# Shaping a minibinder against a thioredoxin-type protein

The target is a thiol-disulfide isomerase or thioredoxin from Sphingomonadales: MPLPARSEIALLLALSVAACDKPKPAAPQEQAAAPVAAPEPPAFTGAADTRNKGQAAPAIPFTNPDGGPATLATFRGKPLLVNLWATWCAPCVAEMPALDRLAVRDKARMNVIVVSQDLAGKRAVDPFFAKQKFAALQPYLDKQNVLMTALKTENLPTTVLYDARGKEVWRVNGALDWDGDAAKALIDGAI

The starting design is a 90-residue minibinder: PEHLFRALEDAIARGDLQGIVDALQELAYFLHNAGTKEDEERVRRRMVGYFERQPGADARSLARKFQEAATSHAIFQLLQQSVQYARRQM

Co-folded model of the target and the binder:
Amino acid sequence: MPLPARSEIALLLALSVAACDKPKPAAPQEQAAAPVAAPEPPAFTGAADTRNKGQAAPAIPFTNPDGGPATLATFRGKPLLVNLWATWCAPCVAEMPALDRLAVRDKARMNVIVVSQDLAGKRAVDPFFAKQKFAALQPYLDKQNVLMTALKTENLPTTVLYDARGKEVWRVNGALDWDGDAAKALIDGAI
Amino acid sequence: PEHLFRALEDAIARGDLQGIVDALQELAYFLHNAGTKEDEERVRRRMVGYFERQPGADARSLARKFQEAATSHAIFQLLQQSVQYARRQM
Repeated sequence: MPLPARSEIALLLALSVAACDKPKPAAPQEQAAAPVAAPEPPAFTGAADTRNKGQAAPAIPFTNPDGGPATLATFRGKPLLVNLWATWCAPCVAEMPALDRLAVRDKARMNVIVVSQDLAGKRAVDPFFAKQKFAALQPYLDKQNVLMTALKTENLPTTVLYDARGKEVWRVNGALDWDGDAAKALIDGAI
Repeated sequence: PEHLFRALEDAIARGDLQGIVDALQELAYFLHNAGTKEDEERVRRRMVGYFERQPGADARSLARKFQEAATSHAIFQLLQQSVQYARRQM
């Protein structure tokens, strides 16, 4: 019998082979060596990054859910959490339900927007939103990736908190449970 | 799909940075909706060839990353980075 049953065994053996790598230094964990295989969102990468604190929000327009021009400046007067994401980005998609709950819970004291970086724009994003049925999140678009470029970030998700004057307070690179204690501490400490 | 790949090739041959961005946007739409694994591999290889001919460490890094990309996620992320690269050249 040629090998179809062995493909299940081969998957197990592939994991075994990875575990049988020749002795290497025990410390490659620090260098983003492959994490233990669990079906989780990518690991939270740590504390908020404050290196850009005080930087003004980019003025370059992106796109409102209704198709008109949007700028971050229209959200001044209130703190703003901006999440950059894409439909092809599994950790982005995984954190969005928690972002939606945060947006509902905190709507009196801050705005939360998610801005798709999908190159396919509305054609990729609209079917995703139709399926997800979010309570608060809306499909802002940045098909030209002007926000990623202006914020000098190449990886998704990236989440930036701006104060009421449009100045960066911190950013988080990578996924986070936005409905959890770490996110609450970051937000409460800043607003 | 052949017209989308030809549009990318023509923009590259002319050094038309906006044309490259436009072609990558249409290829991303195609890949998202109807692309096969072979279409993704074709884009990956084409982008390796493009960045191998560009000067600088950023281009060499992108060429290596496209060479090593094994998943749709990696390819889409690198398409985003390719657009960022092209815009920095403008």

The site combines target loops (T87–C89, Q117, L119, A120, K143–N145 and T153–L156) with helical residues (A90, P91, R123, A124, M148 and T149). Every structure and binding outcome here is computed, with no measured affinity behind it.

Each design changes a binder residue in the reference, meaning the best design so far, and is compared with that reference.

## The face of helix 2

Q: The starting design has no reliable pose, so Q25 in helix 2 has no partners we can name. What does Q25A do?

A: It is expected to give a far stronger binder, which becomes the reference. A25 rests against the target's L119. A small nonpolar side chain probably lets the helix approach this leucine more closely than glutamine does.

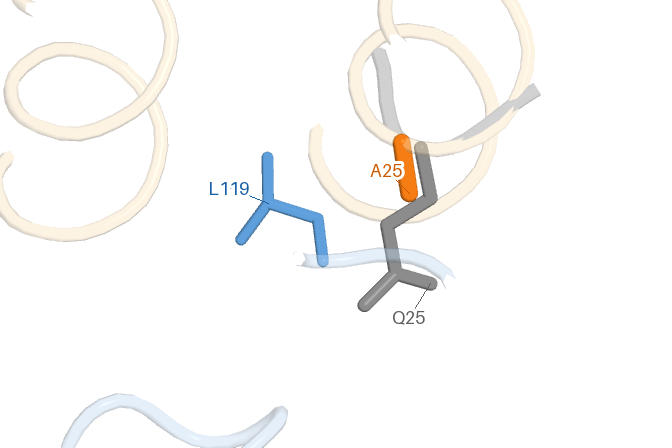
Q25A beside target L119, with the old binder laid onto the new pose, the old side chain gray, the new one orange and the target blue. These views use one predicted model apiece and draw its polar contacts as dashes; the discussion ignores those that don't recur across predictions.

Q: One turn along, A28 makes no lasting contact with the target. What happens with A28L?

A: The change is predicted to improve binding and is carried forward. L28 reaches the target's W88, the pose shifts, and binder H32 gains a hydrogen bond to the backbone of target T87. Leucine likely covers aromatic surface that alanine is too short to reach.

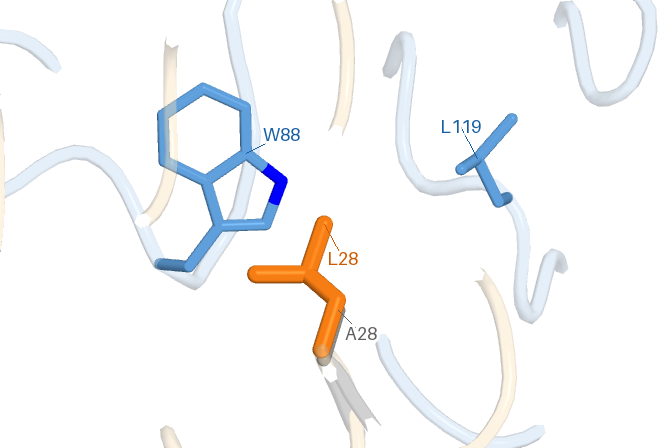
A28L with target W88 and L119.

## Along helices 5 and 2

Q: In helix 5, Q81 lies against target E154 and hydrogen-bonds to its backbone. How does Q81K fare?

A: Predicted binding is about the same, so the reference stands. In a shifted pose, K81 still touches E154 but hydrogen-bonds to target N155 instead, apparently an even exchange. No salt bridge appears, despite the neighboring opposite charges.

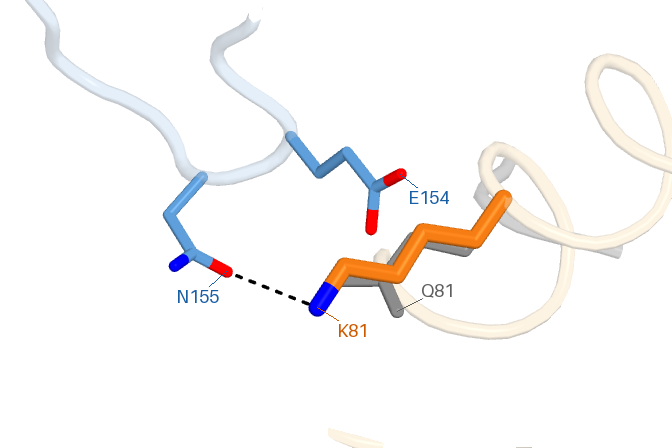
Q81K with target E154 and N155.

Q: Y29 in helix 2 sits against target A120, R123 and A124. What follows when Y29F removes its hydroxyl?

A: This is expected neither to help nor to hurt, and Y29 stays. The pose moves, but phenylalanine keeps the same partners, suggesting that the ring matters more than the hydroxyl.

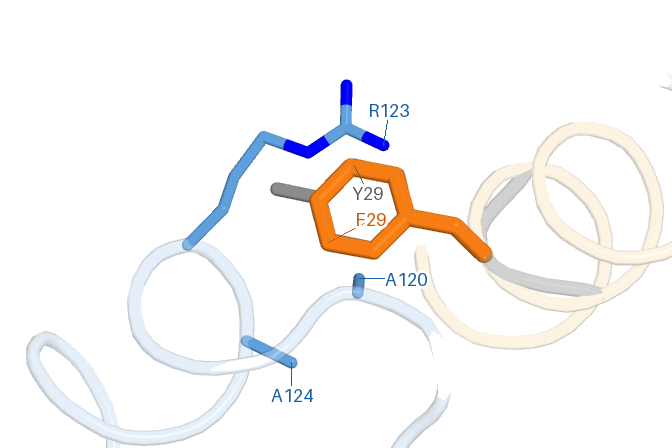
Y29F with target A120, R123 and A124, the old binder overlaid on the new pose.

Q: Q84 in helix 5 only grazes target M148, T149 and T153. What about Q84L?

A: Expected affinity hardly moves, and the change is dropped. L84 settles against target N145 as the pose adjusts. That polar partner may offer leucine little hydrophobic benefit.

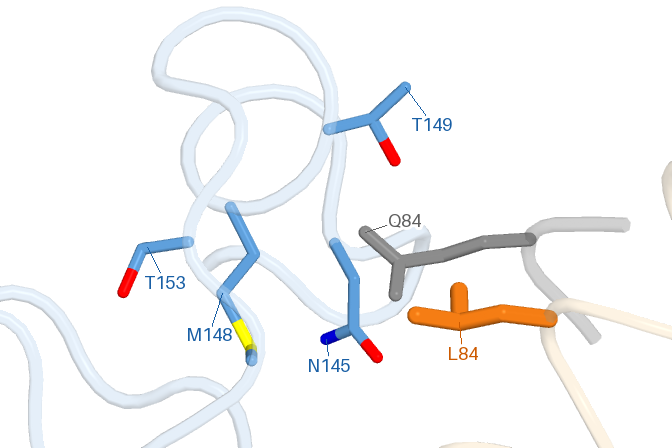
Q84L with target N145, M148, T149 and T153.

Q: Its neighbor V83 contacts target L119. What does the much bulkier V83W do?

A: Predicted binding stays about level, so valine remains. W83 touches target L119, Q144 and N145 in an altered pose. Binder Q84 gains a hydrogen bond to N145, while binder R87 loses its packing and backbone hydrogen bond with Q144. The gains and losses plausibly cancel.

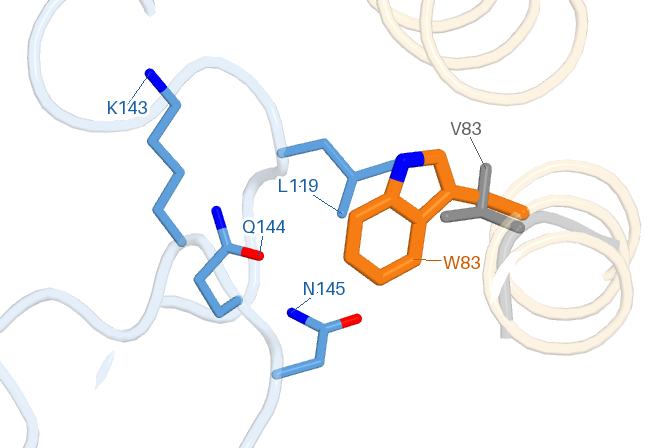
V83W with target L119, K143, Q144 and N145.

## The target's R123 and a binder loop

Q: E26 in helix 2 forms a salt bridge with target R123. What happens when E26K reverses its charge?

A: This design is expected to be a far weaker binder and is set aside. The pose shifts, and K26 finds no stable partner. The likely cause is the lost salt bridge, perhaps compounded by repulsion between lysine and arginine.

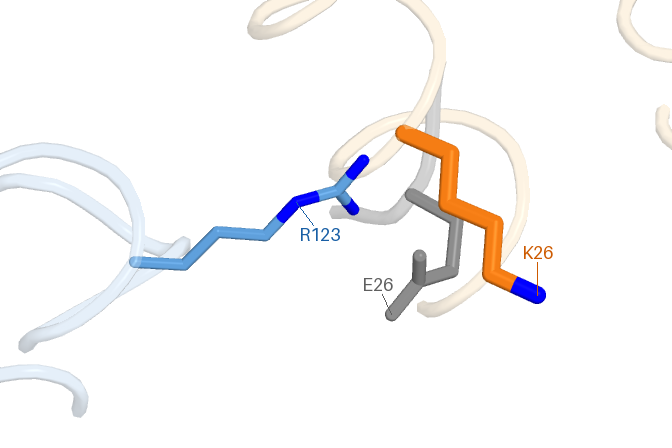
E26K with target R123.

Q: T71, in a binder loop, just brushes target A38. How does T71S compare?

A: It is predicted to leave binding much as it is, and T71 stays. S71 has no persistent target contact, while binder Q84 meets target N145 as the pose moves. The threonine's methyl group seems to contribute little.

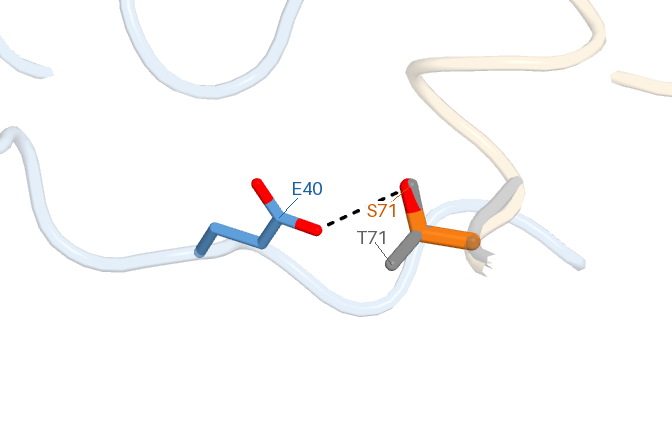
T71S with target E40, the old binder overlaid on the new pose.

Q: Return to Y29, whose ring lies on target A120, R123 and A124. What do you expect from Y29D?

A: It is predicted to impair binding, so the reference holds. D29 does form a salt bridge with R123, but the pose shifts and binder H32 loses its packing and hydrogen bond with target T87. Since phenylalanine is tolerated here, the ring's broad packing is probably worth more than the new charge pair.

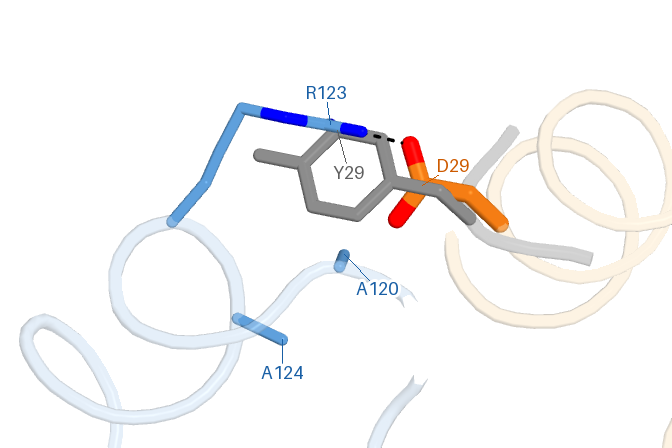
Y29D with target A120, R123 and A124.

## Helix 5 and the target loops

Q: Q80 hydrogen-bonds to target W88, N145 and the Q117 backbone, and lies against W88 and L119. What does Q80K do?

A: It is expected to reduce affinity sharply and is not kept. No dependable pose emerges, so there are no new contacts to explain the result. One possibility is that burying a charge beside tryptophan and leucine costs too much.

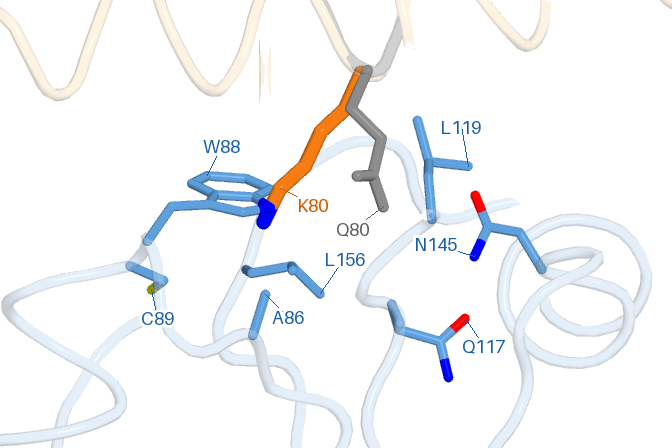
Q80K laid onto the earlier pose, with target residues including W88, Q117, L119 and N145.

Q: Take the same Q80, with its hydrogen bonds and its packing against target W88 and L119. What does Q80L do?

A: Leucine is expected to enhance affinity, and this design becomes the reference. L80 nestles against target W88, L119 and M148. With the pose adjusted, binder Q81 gains a hydrogen bond to target N155, and binder R87 to target N145. This largely nonpolar patch seems to suit leucine better than glutamine, whose hydrogen bonds must repay the cost of leaving water.

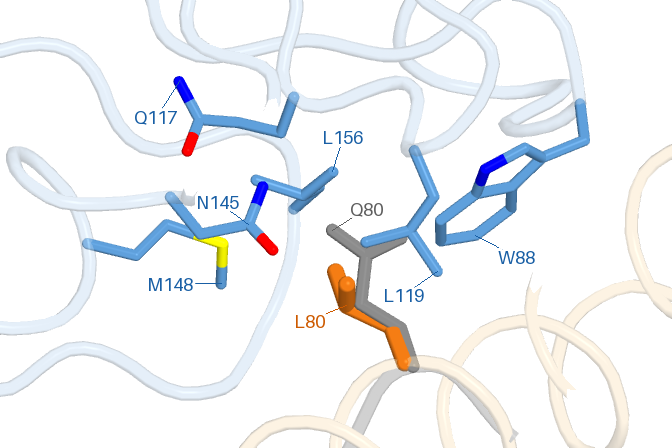
Q80L with target residues including W88, L119 and M148.

Q: R87 lies against target Q144, hydrogen-bonding to Q144, N145 and the backbones of K143 and Q144. How does R87E fare?

A: It is expected to hurt badly, and arginine stays. The pose changes and E87 only skims Q144. Glutamate is shorter and cannot donate hydrogen bonds as arginine does, which probably explains the loss of that network.

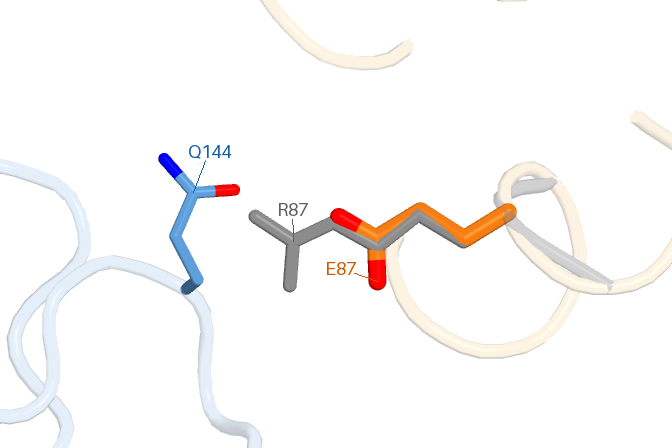
R87E with target Q144, the old binder overlaid on the new pose.

Q: Q77 contacts target W88 and N155, with hydrogen bonds to N155 and the L156 backbone. What comes of Q77V?

A: The design is expected to bind about as well, leaving the reference unchanged. V77 keeps the packing without the hydrogen bonds. In the shifted pose, binder H73 bonds to those same target groups and binder Q84 to target T149, while binder Q81 loses its bond to N155. The new bonds may compensate.

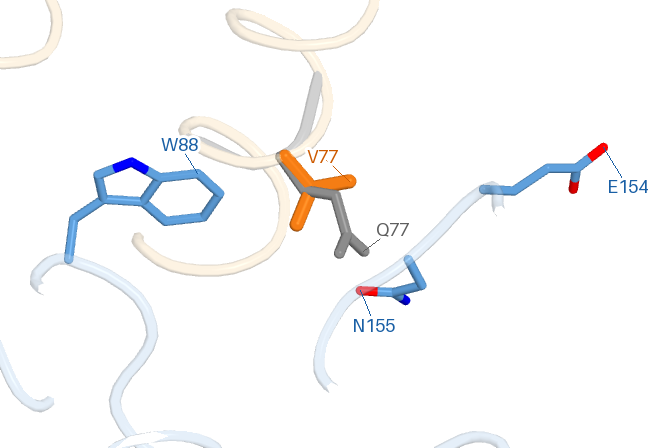
Q77V with target W88, E154 and N155, the old binder overlaid on the new pose.

Q: And if Q77L replaces that glutamine beside target W88, N155 and L156?

A: Again predicted binding is similar, and Q77 is retained. L77 touches W88 and N155, while the pose moves and binder Q81 loses its packing with target E154 and its bond to N155. Taken together, valine and leucine suggest that packing is enough at position 77.

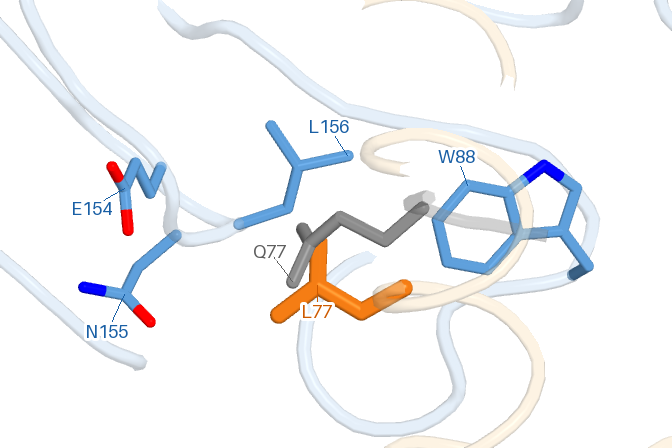
Q77L with target W88, E154, N155 and L156.

## Around the target's W88

Q: L80 in helix 5 rests on target W88, L119 and M148. What is the effect of L80Y?

A: A weaker binder is expected, so leucine stays. Y80 keeps those partners and adds target Q117 and N145. However, binder Q77 loses its packing with target N155 and its bond to the L156 backbone, and binder Q81 loses its bond to N155. The larger ring may crowd the patch at its neighbors' expense.

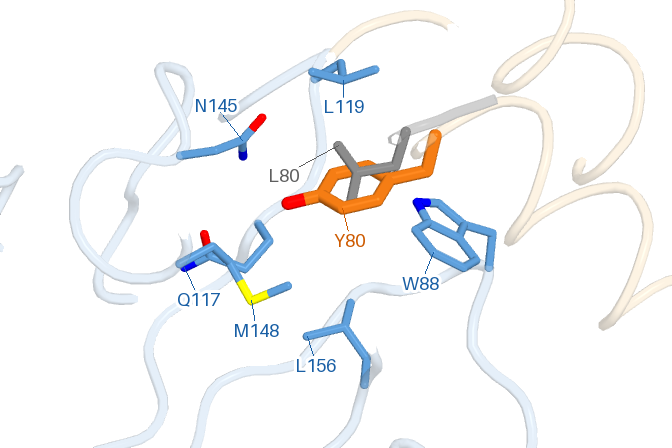
L80Y with target residues including W88, Q117, L119, N145 and M148.

Q: H32 in helix 2 touches target T87 and W88 and hydrogen-bonds to the T87 backbone. What about H32I?

A: The change is predicted to impair binding severely and is discarded. I32 touches only W88, and binder L28 loses its own contact with that tryptophan. Isoleucine's side chain cannot hydrogen-bond, so histidine's bond and flat shape likely help seat this part of the helix.

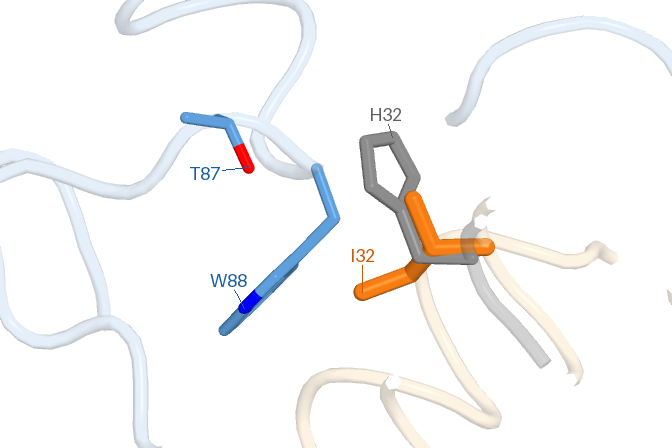
H32I with target T87 and W88.

## The whole interface

The best design carries Q25A, A28L and Q80L: PEHLFRALEDAIARGDLQGIVDALAELLYFLHNAGTKEDEERVRRRMVGYFERQPGADARSLARKFQEAATSHAIFQLLLQSVQYARRQM

It has a confidently modelled interface and is expected to be a far stronger binder than the start.

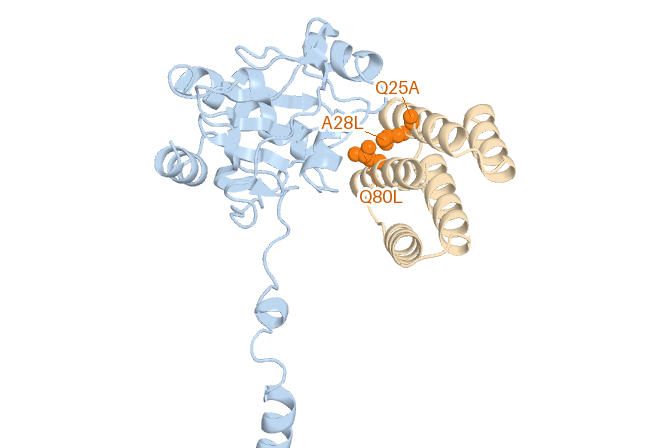
The final complex, with the target pale blue, the binder pale orange and the side chains that differ from the start as orange spheres.

The predictions favor a nonpolar center over the target's W88 and L119, with side chains sized to fit: alanine at binder position 25 and leucines at 28 and 80. Binder F76 and V83 also cover this patch, and binder H73 meets target C89 and P91, though positions 73 and 76 are untested.

Around that center, they favor binder E26 paired with target R123, an aromatic ring at binder position 29, binder H32 bonded to the target's T87 backbone, and binder R87 bonded to the target's K143–N145 loop. Binder positions 71, 77, 81, 83 and 84 tolerate the changes tried, with no clear predicted gain.

They disfavor reversing the charge at binder position 26 or 87, placing lysine or tyrosine at 80, trading the ring at 29 for aspartate, and replacing the histidine at 32 with isoleucine.